# Nanobody design against a DUF982 protein

Target, a DUF982 domain-containing protein from Neorhizobium: MFDILGTTTFKPVTIKLRGQARYDVVRDAHEALKLLALEWPIESSPAASEATRLCLRLLNDDAEPNDVRQAFVVAAKEAFAQVEA

Starting nanobody, numbered sequentially along the chain: QVQLVESGGGLVQAGGSLRLSCAASGRTSSIALMGWFRQAQGKEREFVATILLRWGVAYYTNSVKGRFTISRDDATNTVYLQMNSLKPEDTAIYYCAASNFADALGFQDGDSDQYWGQGTQVTVSS

This is the structural model for those sequences.
Amino acid sequence: MFDILGTTTFKPVTIKLRGQARYDVVRDAHEALKLLALEWPIESSPAASEATRLCLRLLNDDAEPNDVRQAFVVAAKEAFAQVEA
Amino acid sequence: QVQLVESGGGLVQAGGSLRLSCAASGRTSSIALMGWFRQAQGKEREFVATILLRWGVAYYTNSVKGRFTISRDDATNTVYLQMNSLKPEDTAIYYCAASNFADALGFQDGDSDQYWGQGTQVTVSS
Repeated sequence: MFDILGTTTFKPVTIKLRGQARYDVVRDAHEALKLLALEWPIESSPAASEATRLCLRLLNDDAEPNDVRQAFVVAAKEAFAQVEA
Repeated sequence: QVQLVESGGGLVQAGGSLRLSCAASGRTSSIALMGWFRQAQGKEREFVATILLRWGVAYYTNSVKGRFTISRDDATNTVYLQMNSLKPEDTAIYYCAASNFADALGFQDGDSDQYWGQGTQVTVSS
């Protein structure tokens, strides 16, 4: 499960985290999970839970990268003011 | 700085159940993922189950879906693997693992921010 090969990449998503002057660019399921697990700004989000599930599946080659990316974009648009997909 | 201690392994008849525990201690506040891997003799270590702690989201390898359940007790920093309907092919050393995402993923081979327990043997007799 703890995949370090980076085969889980998808088309980048650019987001602006709260209280930061610059954007972060999310390029794969590991980067997405880090935000979901540690830096997500809302406490209850079915969309974030679904994005998390799909990221975990992708890390195990059990999901399509574009589907995972889209679930992440949905969650991110709920949580952040600026999302460039 | 994180220690993981597994317990609950042993010998059980096919069709039986076991519950593994993994107690985490040390600097546990930033642990994001916990999970279980297993290694049968002569085989590579394989993923079994994981839980992402922030959202309580679990994921399982296909061969254990419906039989194994991963859960966490937030009060005690302990993760459990309830293993039901055990089969001889479930025989393996089971390892608890945790990740704090301290390093960026995909950058280091073999020296990551992951923590591992020492393993606990599960043997399922037919």

All structures and binding effects described here were computed, and none was measured.

## CDR2 and the target's helical face

Trial 1 applied Y59R/A98I/S99T/L105F to the starting nanobody, and predicted affinity fell sharply. In CDR2, Tyr59 had lain against target Leu56, Arg57, Asn60 and Asp62, hydrogen bonding to the last. Arginine kept only a hydrogen bond to Asn60. In CDR3, positions 98 and 99 lost faint contact with target Phe2, and 105 moved from target His30 to Leu56 as the pose shifted. Losing the ring's broad contact may have contributed.

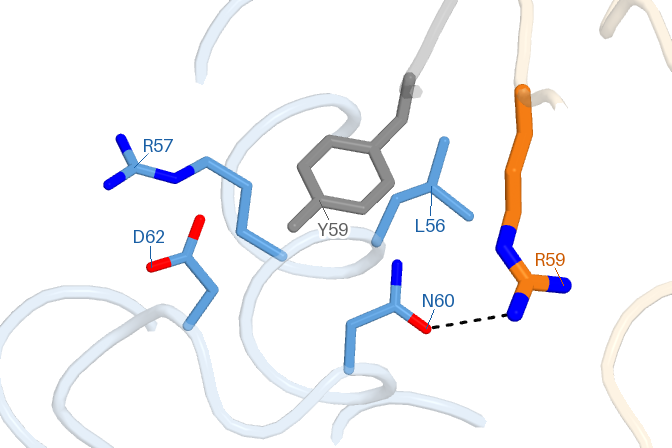
Y59R near target Leu56, Arg57, Asn60 and Asp62, with the old side chain gray, the new one orange and target residues blue. The close-ups each come from a single predicted structure, whose polar contacts are dashed; the text counts only contacts that most of the models share.

In trial 2, W55M/V57E/S99F/L105N underperformed the start by a wide margin in silico. CDR2's Trp55 had nestled among target Trp40, Glu43, Ser44, Ser45 and Ala48 and hydrogen bonded to the Leu36 backbone, which methionine's side chain cannot do. Binder Val57, which had touched target Ser49, Thr52 and Arg53, became charged. No reliable pose emerged to separate these effects.

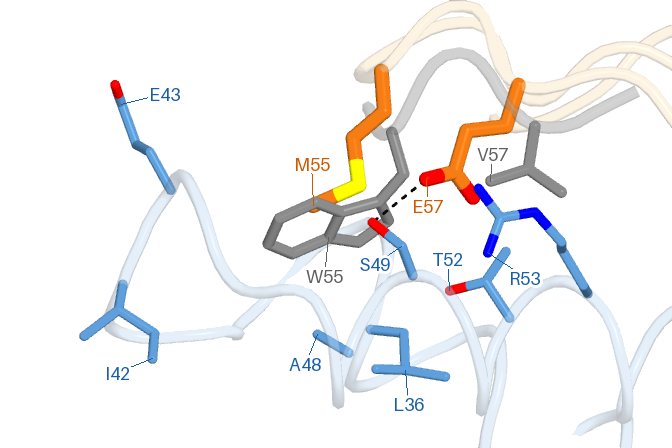
W55M and V57E near target Leu36, Glu43, Ala48, Thr52 and Arg53.

Trial 3, R54F/V57Y, brought a large fall in predicted affinity. CDR2's Arg54 had rested on target Ala37 and hydrogen bonded to the backbone of Trp40 and Ile42. Phenylalanine has no side-chain donors, and tyrosine may be too bulky at 57, though the variant's placement was uncertain.

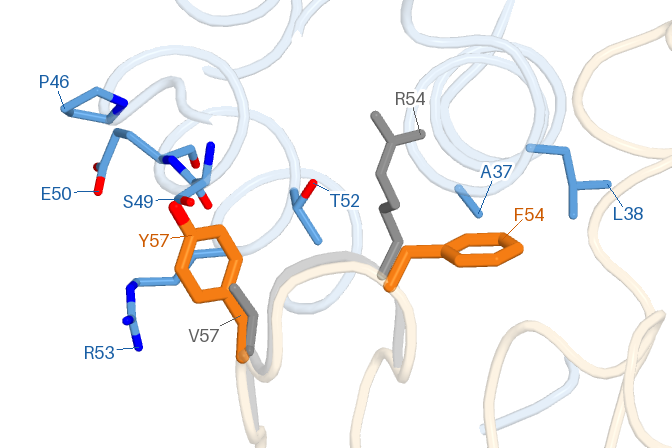
V57Y and R54F laid onto the earlier pose, near target Ala37, Ser49, Thr52 and Arg53.

With L52D/Y59W in trial 4, predicted affinity fell. CDR2's Leu52 had touched target Ala37 and Thr52, whereas aspartate reached only Thr52. Trp59 covered the same target residues as tyrosine but lost the hydrogen bond to Asp62. Either that loss or a charge on a largely nonpolar patch could explain the drop.

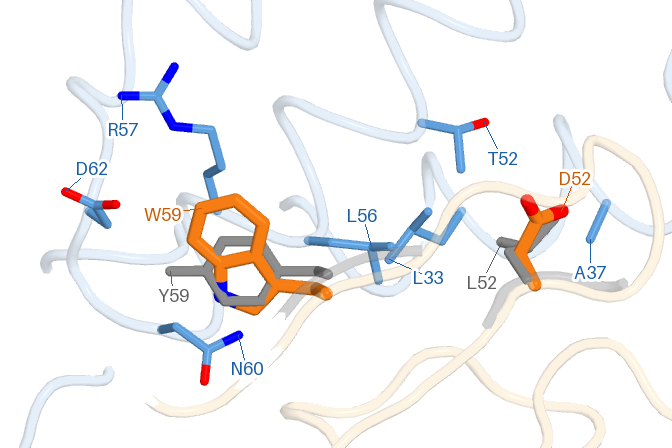
Y59W and L52D near target Ala37, Thr52, Leu56, Asn60 and Asp62.

R54E/A58D, in trial 5, heavily underperformed in silico. The model could not place the variant with confidence. Binder Ala58 had made no lasting contact, so suspicion falls on Glu54, which would offer acceptors to a target loop where arginine had supplied donors.

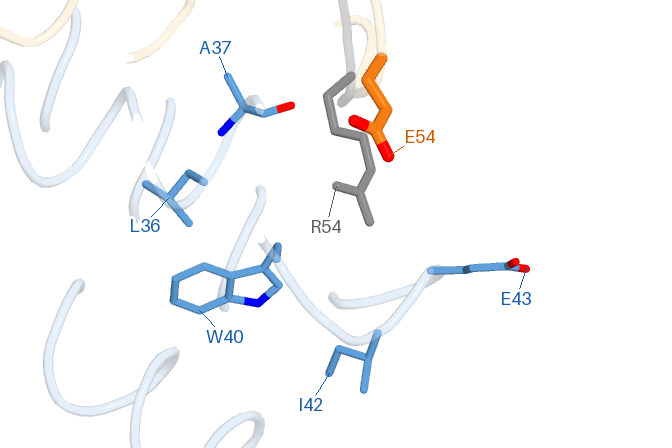
R54E laid onto the earlier pose, near target Ala37, Trp40 and Ile42.

## CDR3 and the tip of CDR2

Trial 6 introduced L105F/G106A, and predicted affinity held about level. Binder Leu105 had touched target His30, while phenylalanine lay on Leu59 and Asn60, apparently an even trade. Position 106 stayed clear of the target, and neither edit was kept.

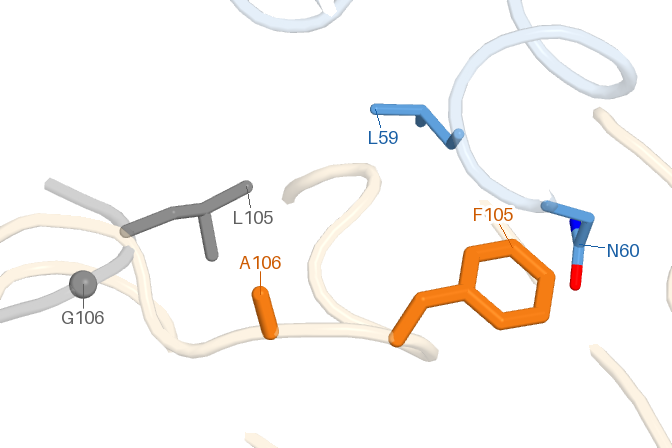
L105F and G106A near target Leu59 and Asn60, with the old binder laid onto the new pose.

Predicted affinity dropped steeply with W55Y/Y59H/A98V/G106L in trial 7. Tyr55 preserved the hydrogen bond to target Leu36 and touched Ala48, Ser49 and Thr52, but no longer reached Trp40, Glu43, Ser44 or Ser45. His59 lost target Leu56 and the bond to Asp62, and neither CDR3 edit made contact. The smaller rings probably covered too little surface.

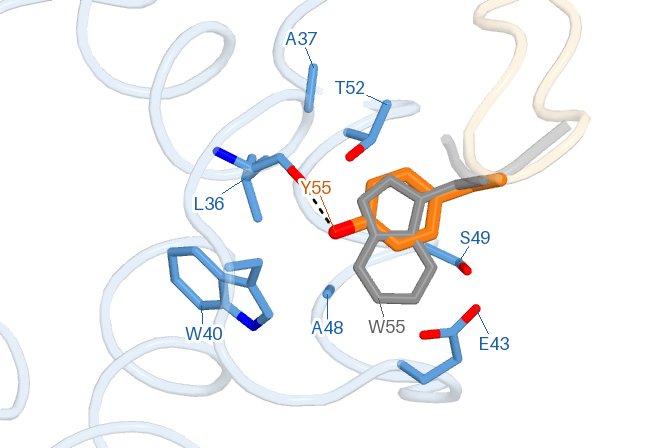
W55Y near target Leu36, Trp40, Glu43, Ala48 and Thr52.

In trial 8, R54L/G106V greatly underperformed in silico. No dependable pose was found. Binder Gly106 had been away from the target, so the likelier cause was leucine's inability to replace Arg54's bonds to the target backbone.

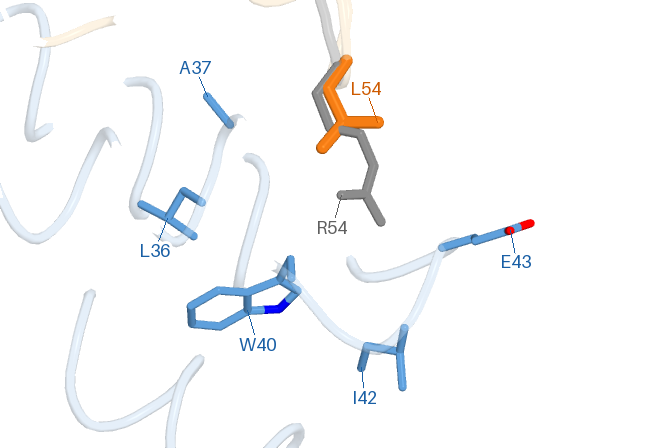
R54L near target Ala37, Trp40 and Ile42.

Trial 9 tested W55S/Q114A, and predicted affinity fell a long way. Serine retained none of Trp55's contacts, and CDR3 position 114 had none before or after. The pose shifted, and binder Arg54 lost target Ala37 and its bond to Ile42, suggesting that the tryptophan also steadies its neighbor.

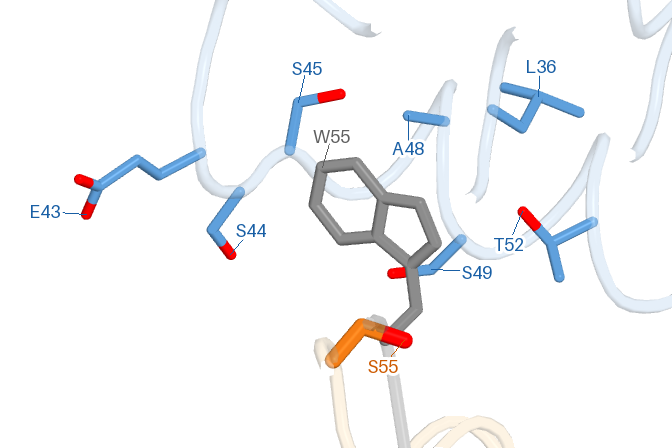
W55S near target Leu36, Glu43, Ser45 and Ala48.

For T50S/R54I/Y59H/F101I in trial 10, the fall in predicted affinity was large. All four binder positions had touched the target, including Thr50 at Leu56 and Phe101 at Leu33 and Lys34. Isoleucine removed Arg54's donors, but without a trustworthy pose the cost could not be apportioned.

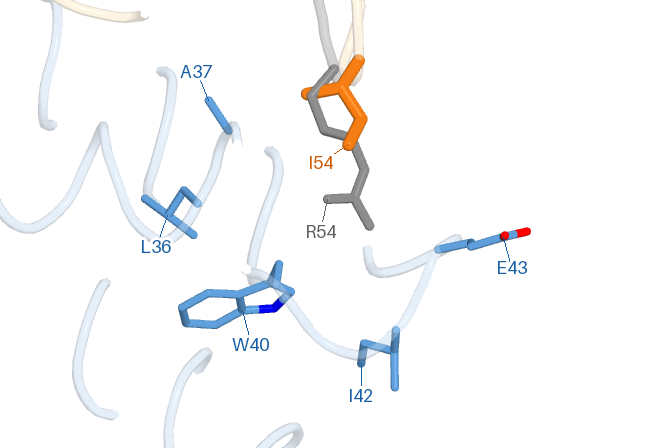
R54I near target Ala37, Trp40 and Ile42.

F101P/Q108S left predicted affinity essentially unchanged in trial 11. Pro101 kept phenylalanine's contacts with target Leu33 and Lys34 and added Leu38, while binder Thr50 lost target Leu56. Position 108 made no steady contact. An aromatic ring seemed dispensable at 101, and the start remained the best design so far.

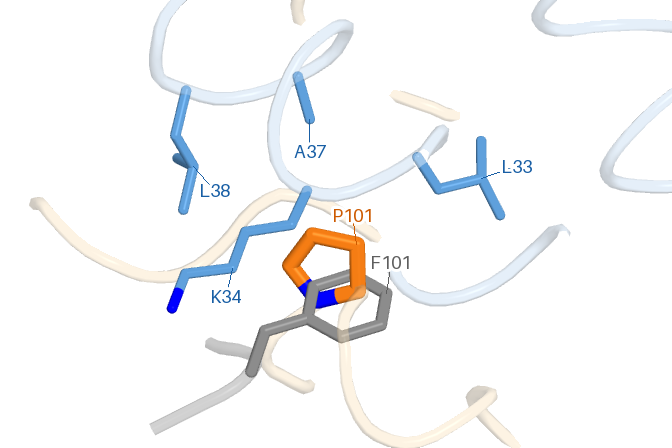
F101P near target Leu33, Lys34 and Leu38, with the old binder laid onto the new pose.

## Position 52 and the surrounding loops

Trial 12, L33A/L52I/L105S/G106L, outperformed the start in silico. Ile52 retained target Ala37 and Thr52 and added Leu56, so its branched shape may suit this patch. Binder Ala33, in CDR1, gave up target Phe2, Ser105 gave up His30, and Leu106 made no steady contact. Elsewhere, binder Ala32 gained target Leu38, Arg54 gained packing on Trp40, and Trp55 traded Ser44 for Ser49. No edit was isolated, and all four were carried forward as the best design so far.

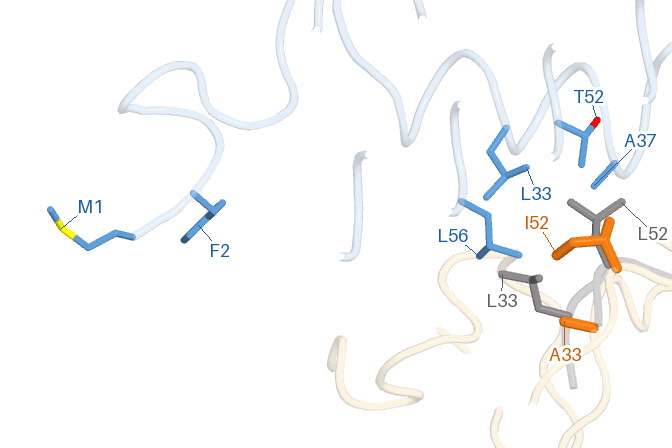
L52I and L33A near target Phe2, Ala37, Thr52 and Leu56.

Trial 13 added W55R/A102I to that design, and predicted affinity fell. The nanobody bound differently in the model: Arg55 left the tryptophan's site for target Leu5 and Leu59 and formed a salt bridge with Asp61. Position 102 moved from target Leu33 to Leu59 and Asn60. These contacts apparently did not repay the loss of the original fit.

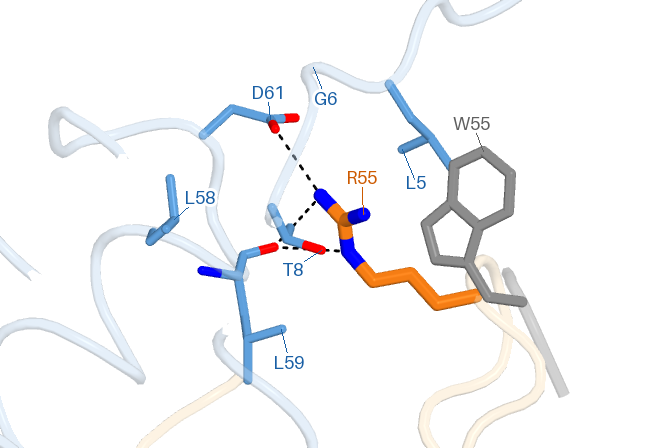
W55R near target Leu5, Leu59 and Asp61, with the old binder laid onto the new pose.

In trial 14, I52V/W55S/D103K/Q108A badly underperformed the best design so far in silico. The edits shortened Ile52, removed Trp55's ring and reversed the charge of Asp103, which had touched target His30. The pose was unresolved, though W55S had also featured in trial 9's large drop.

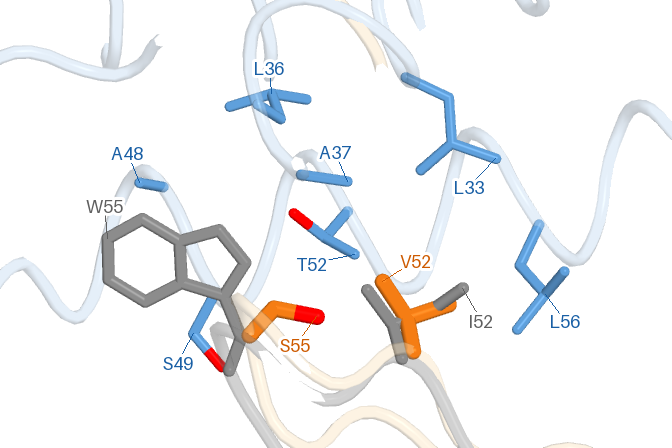
W55S and I52V laid onto the earlier pose, near target Leu36, Ala37, Ala48 and Thr52.

With I52F/D103L in trial 15, predicted affinity fell steeply. Phe52 reached target Leu33 and Leu36 but lost Leu56, and Leu103 lost target His30. Binder Ala32 and Arg54 slipped off target Leu38 and Ala37, respectively. Despite some new contacts elsewhere, the larger ring may have unseated its neighbors.

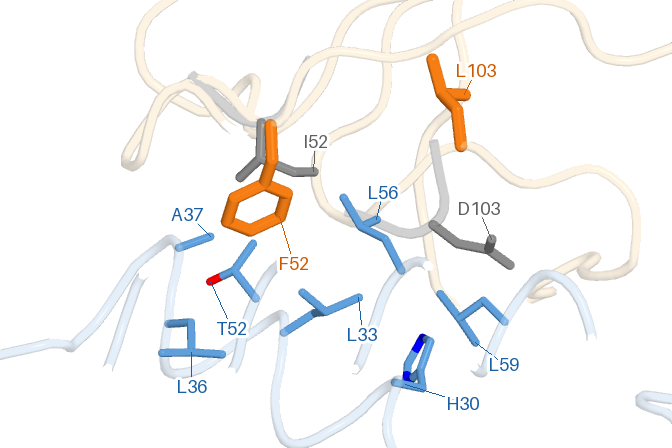
I52F and D103L near target His30, Leu33, Leu36, Thr52 and Leu56.

R54Y/Y59W, in trial 16, strongly underperformed in silico. The edits replaced the side chains that had bonded to the target's Trp40 and Ile42 backbone and to Asp62. No convincing pose remained, and tyrosine's lone hydroxyl was probably a poor substitute for arginine's several donors.

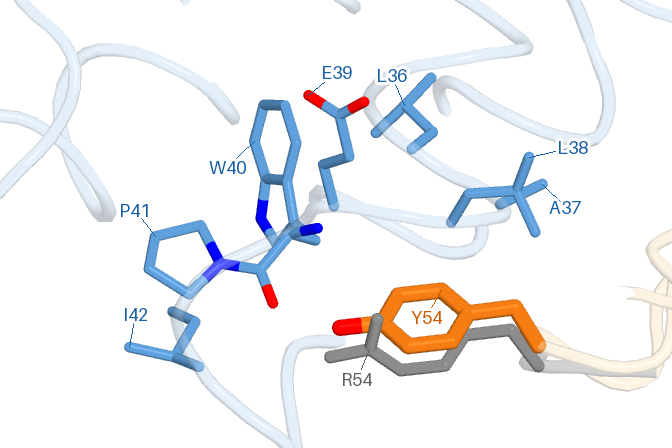
R54Y laid onto the earlier pose, near target Ala37, Trp40 and Ile42.

Trial 17 combined S30P/I52S/A102L/S105R, and predicted affinity fell. Ser52 only grazed target Thr52, and Leu102 exchanged target Leu33 for a faint contact with Leu56. CDR1's Pro30 settled on target Leu38 and Arg105 bonded to the Leu59 backbone, but these gains seemingly could not offset the lost nonpolar packing.

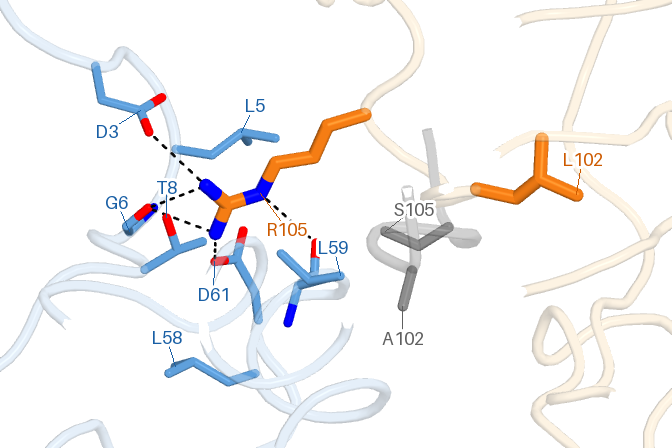
S105R and A102L near target Leu5, Leu59 and Asp61, with the old binder laid onto the new pose.

## CDR3 and the edge of the site

In trial 18, F101P/D109R outperformed the best design so far in silico. Binder Asp109 had made no steady contact, whereas arginine formed a salt bridge with target Asp28 and lay against His30. Position 101 swapped a light touch on target His30 for equally light ones on Lys34 and Leu38. Since trial 11, which included F101P, had been neutral, the new charge pair is the likelier cause. Both edits were carried forward.

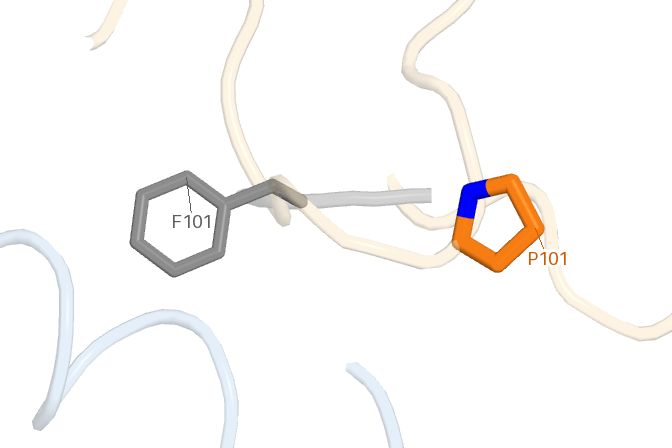
F101P with the old binder laid onto the new pose, and no target residue close enough to draw.

Trial 19 made S30I/R54S/S105N/R109G, and predicted affinity fell far below that of the trial 18 design. Ser54 bonded to the backbone of target Ala37 but no longer to Trp40 or Ile42, and Gly109 lost the Asp28 salt bridge. Ile30 made no steady contact, while Asn105 touched target Met1. Removing both arginines probably did most of the damage.

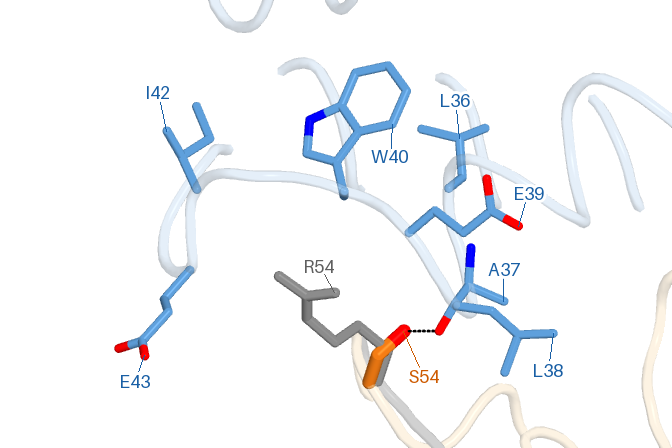
R54S near target Ala37, Trp40 and Ile42.

## What the target wants

The best design overall came from trial 18. It carried L33A/L52I/F101P/L105S/G106L/D109R and outperformed the start in silico, with a confidently modelled interface.

Final sequence: QVQLVESGGGLVQAGGSLRLSCAASGRTSSIAAMGWFRQAQGKEREFVATIILRWGVAYYTNSVKGRFTISRDDATNTVYLQMNSLKPEDTAIYYCAASNPADASLFQRGDSDQYWGQGTQVTVSS

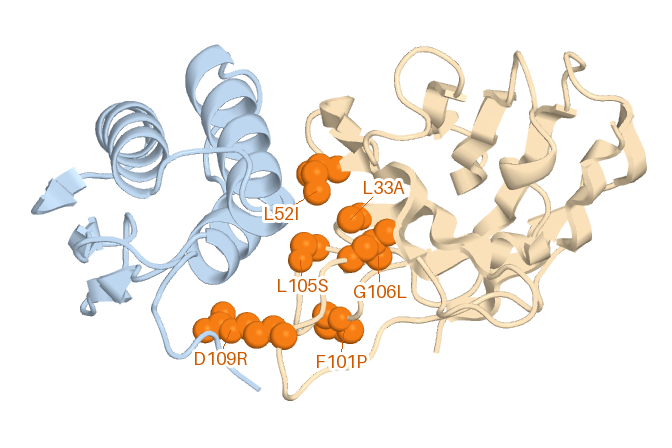
The final complex, with the target pale blue, the binder pale orange and side chains that differ from the start as orange spheres.

The predictions favor a binder anchored by CDR2. They favor arginine at 54, donating hydrogen bonds to the target's Trp40 and Ile42 backbone, and tryptophan at 55, spanning that loop and the adjacent helix while bonding to Leu36. Position 52 appears to need a medium nonpolar side chain, such as isoleucine, against target Leu33, Thr52 and Leu56. Small Val57 suits target Thr52 and Arg53, and Tyr59 offers both a ring for Leu56, Arg57 and Asn60 and a hydroxyl for Asp62.

Around this core, the final model placed binder Ala32 on target Leu38, Ala104 on Leu33 and Lys34, and Phe107 on Leu56, Leu59 and Asn60. The predictions also favor a positive charge at 109, opposite target Asp28, while binder positions 101, 105 and 106 seemed tolerant.

They argue against replacing Arg54, Trp55 or Tyr59, and against polar or bulky residues at 52. Every such variant underperformed in silico, although each carried other edits too.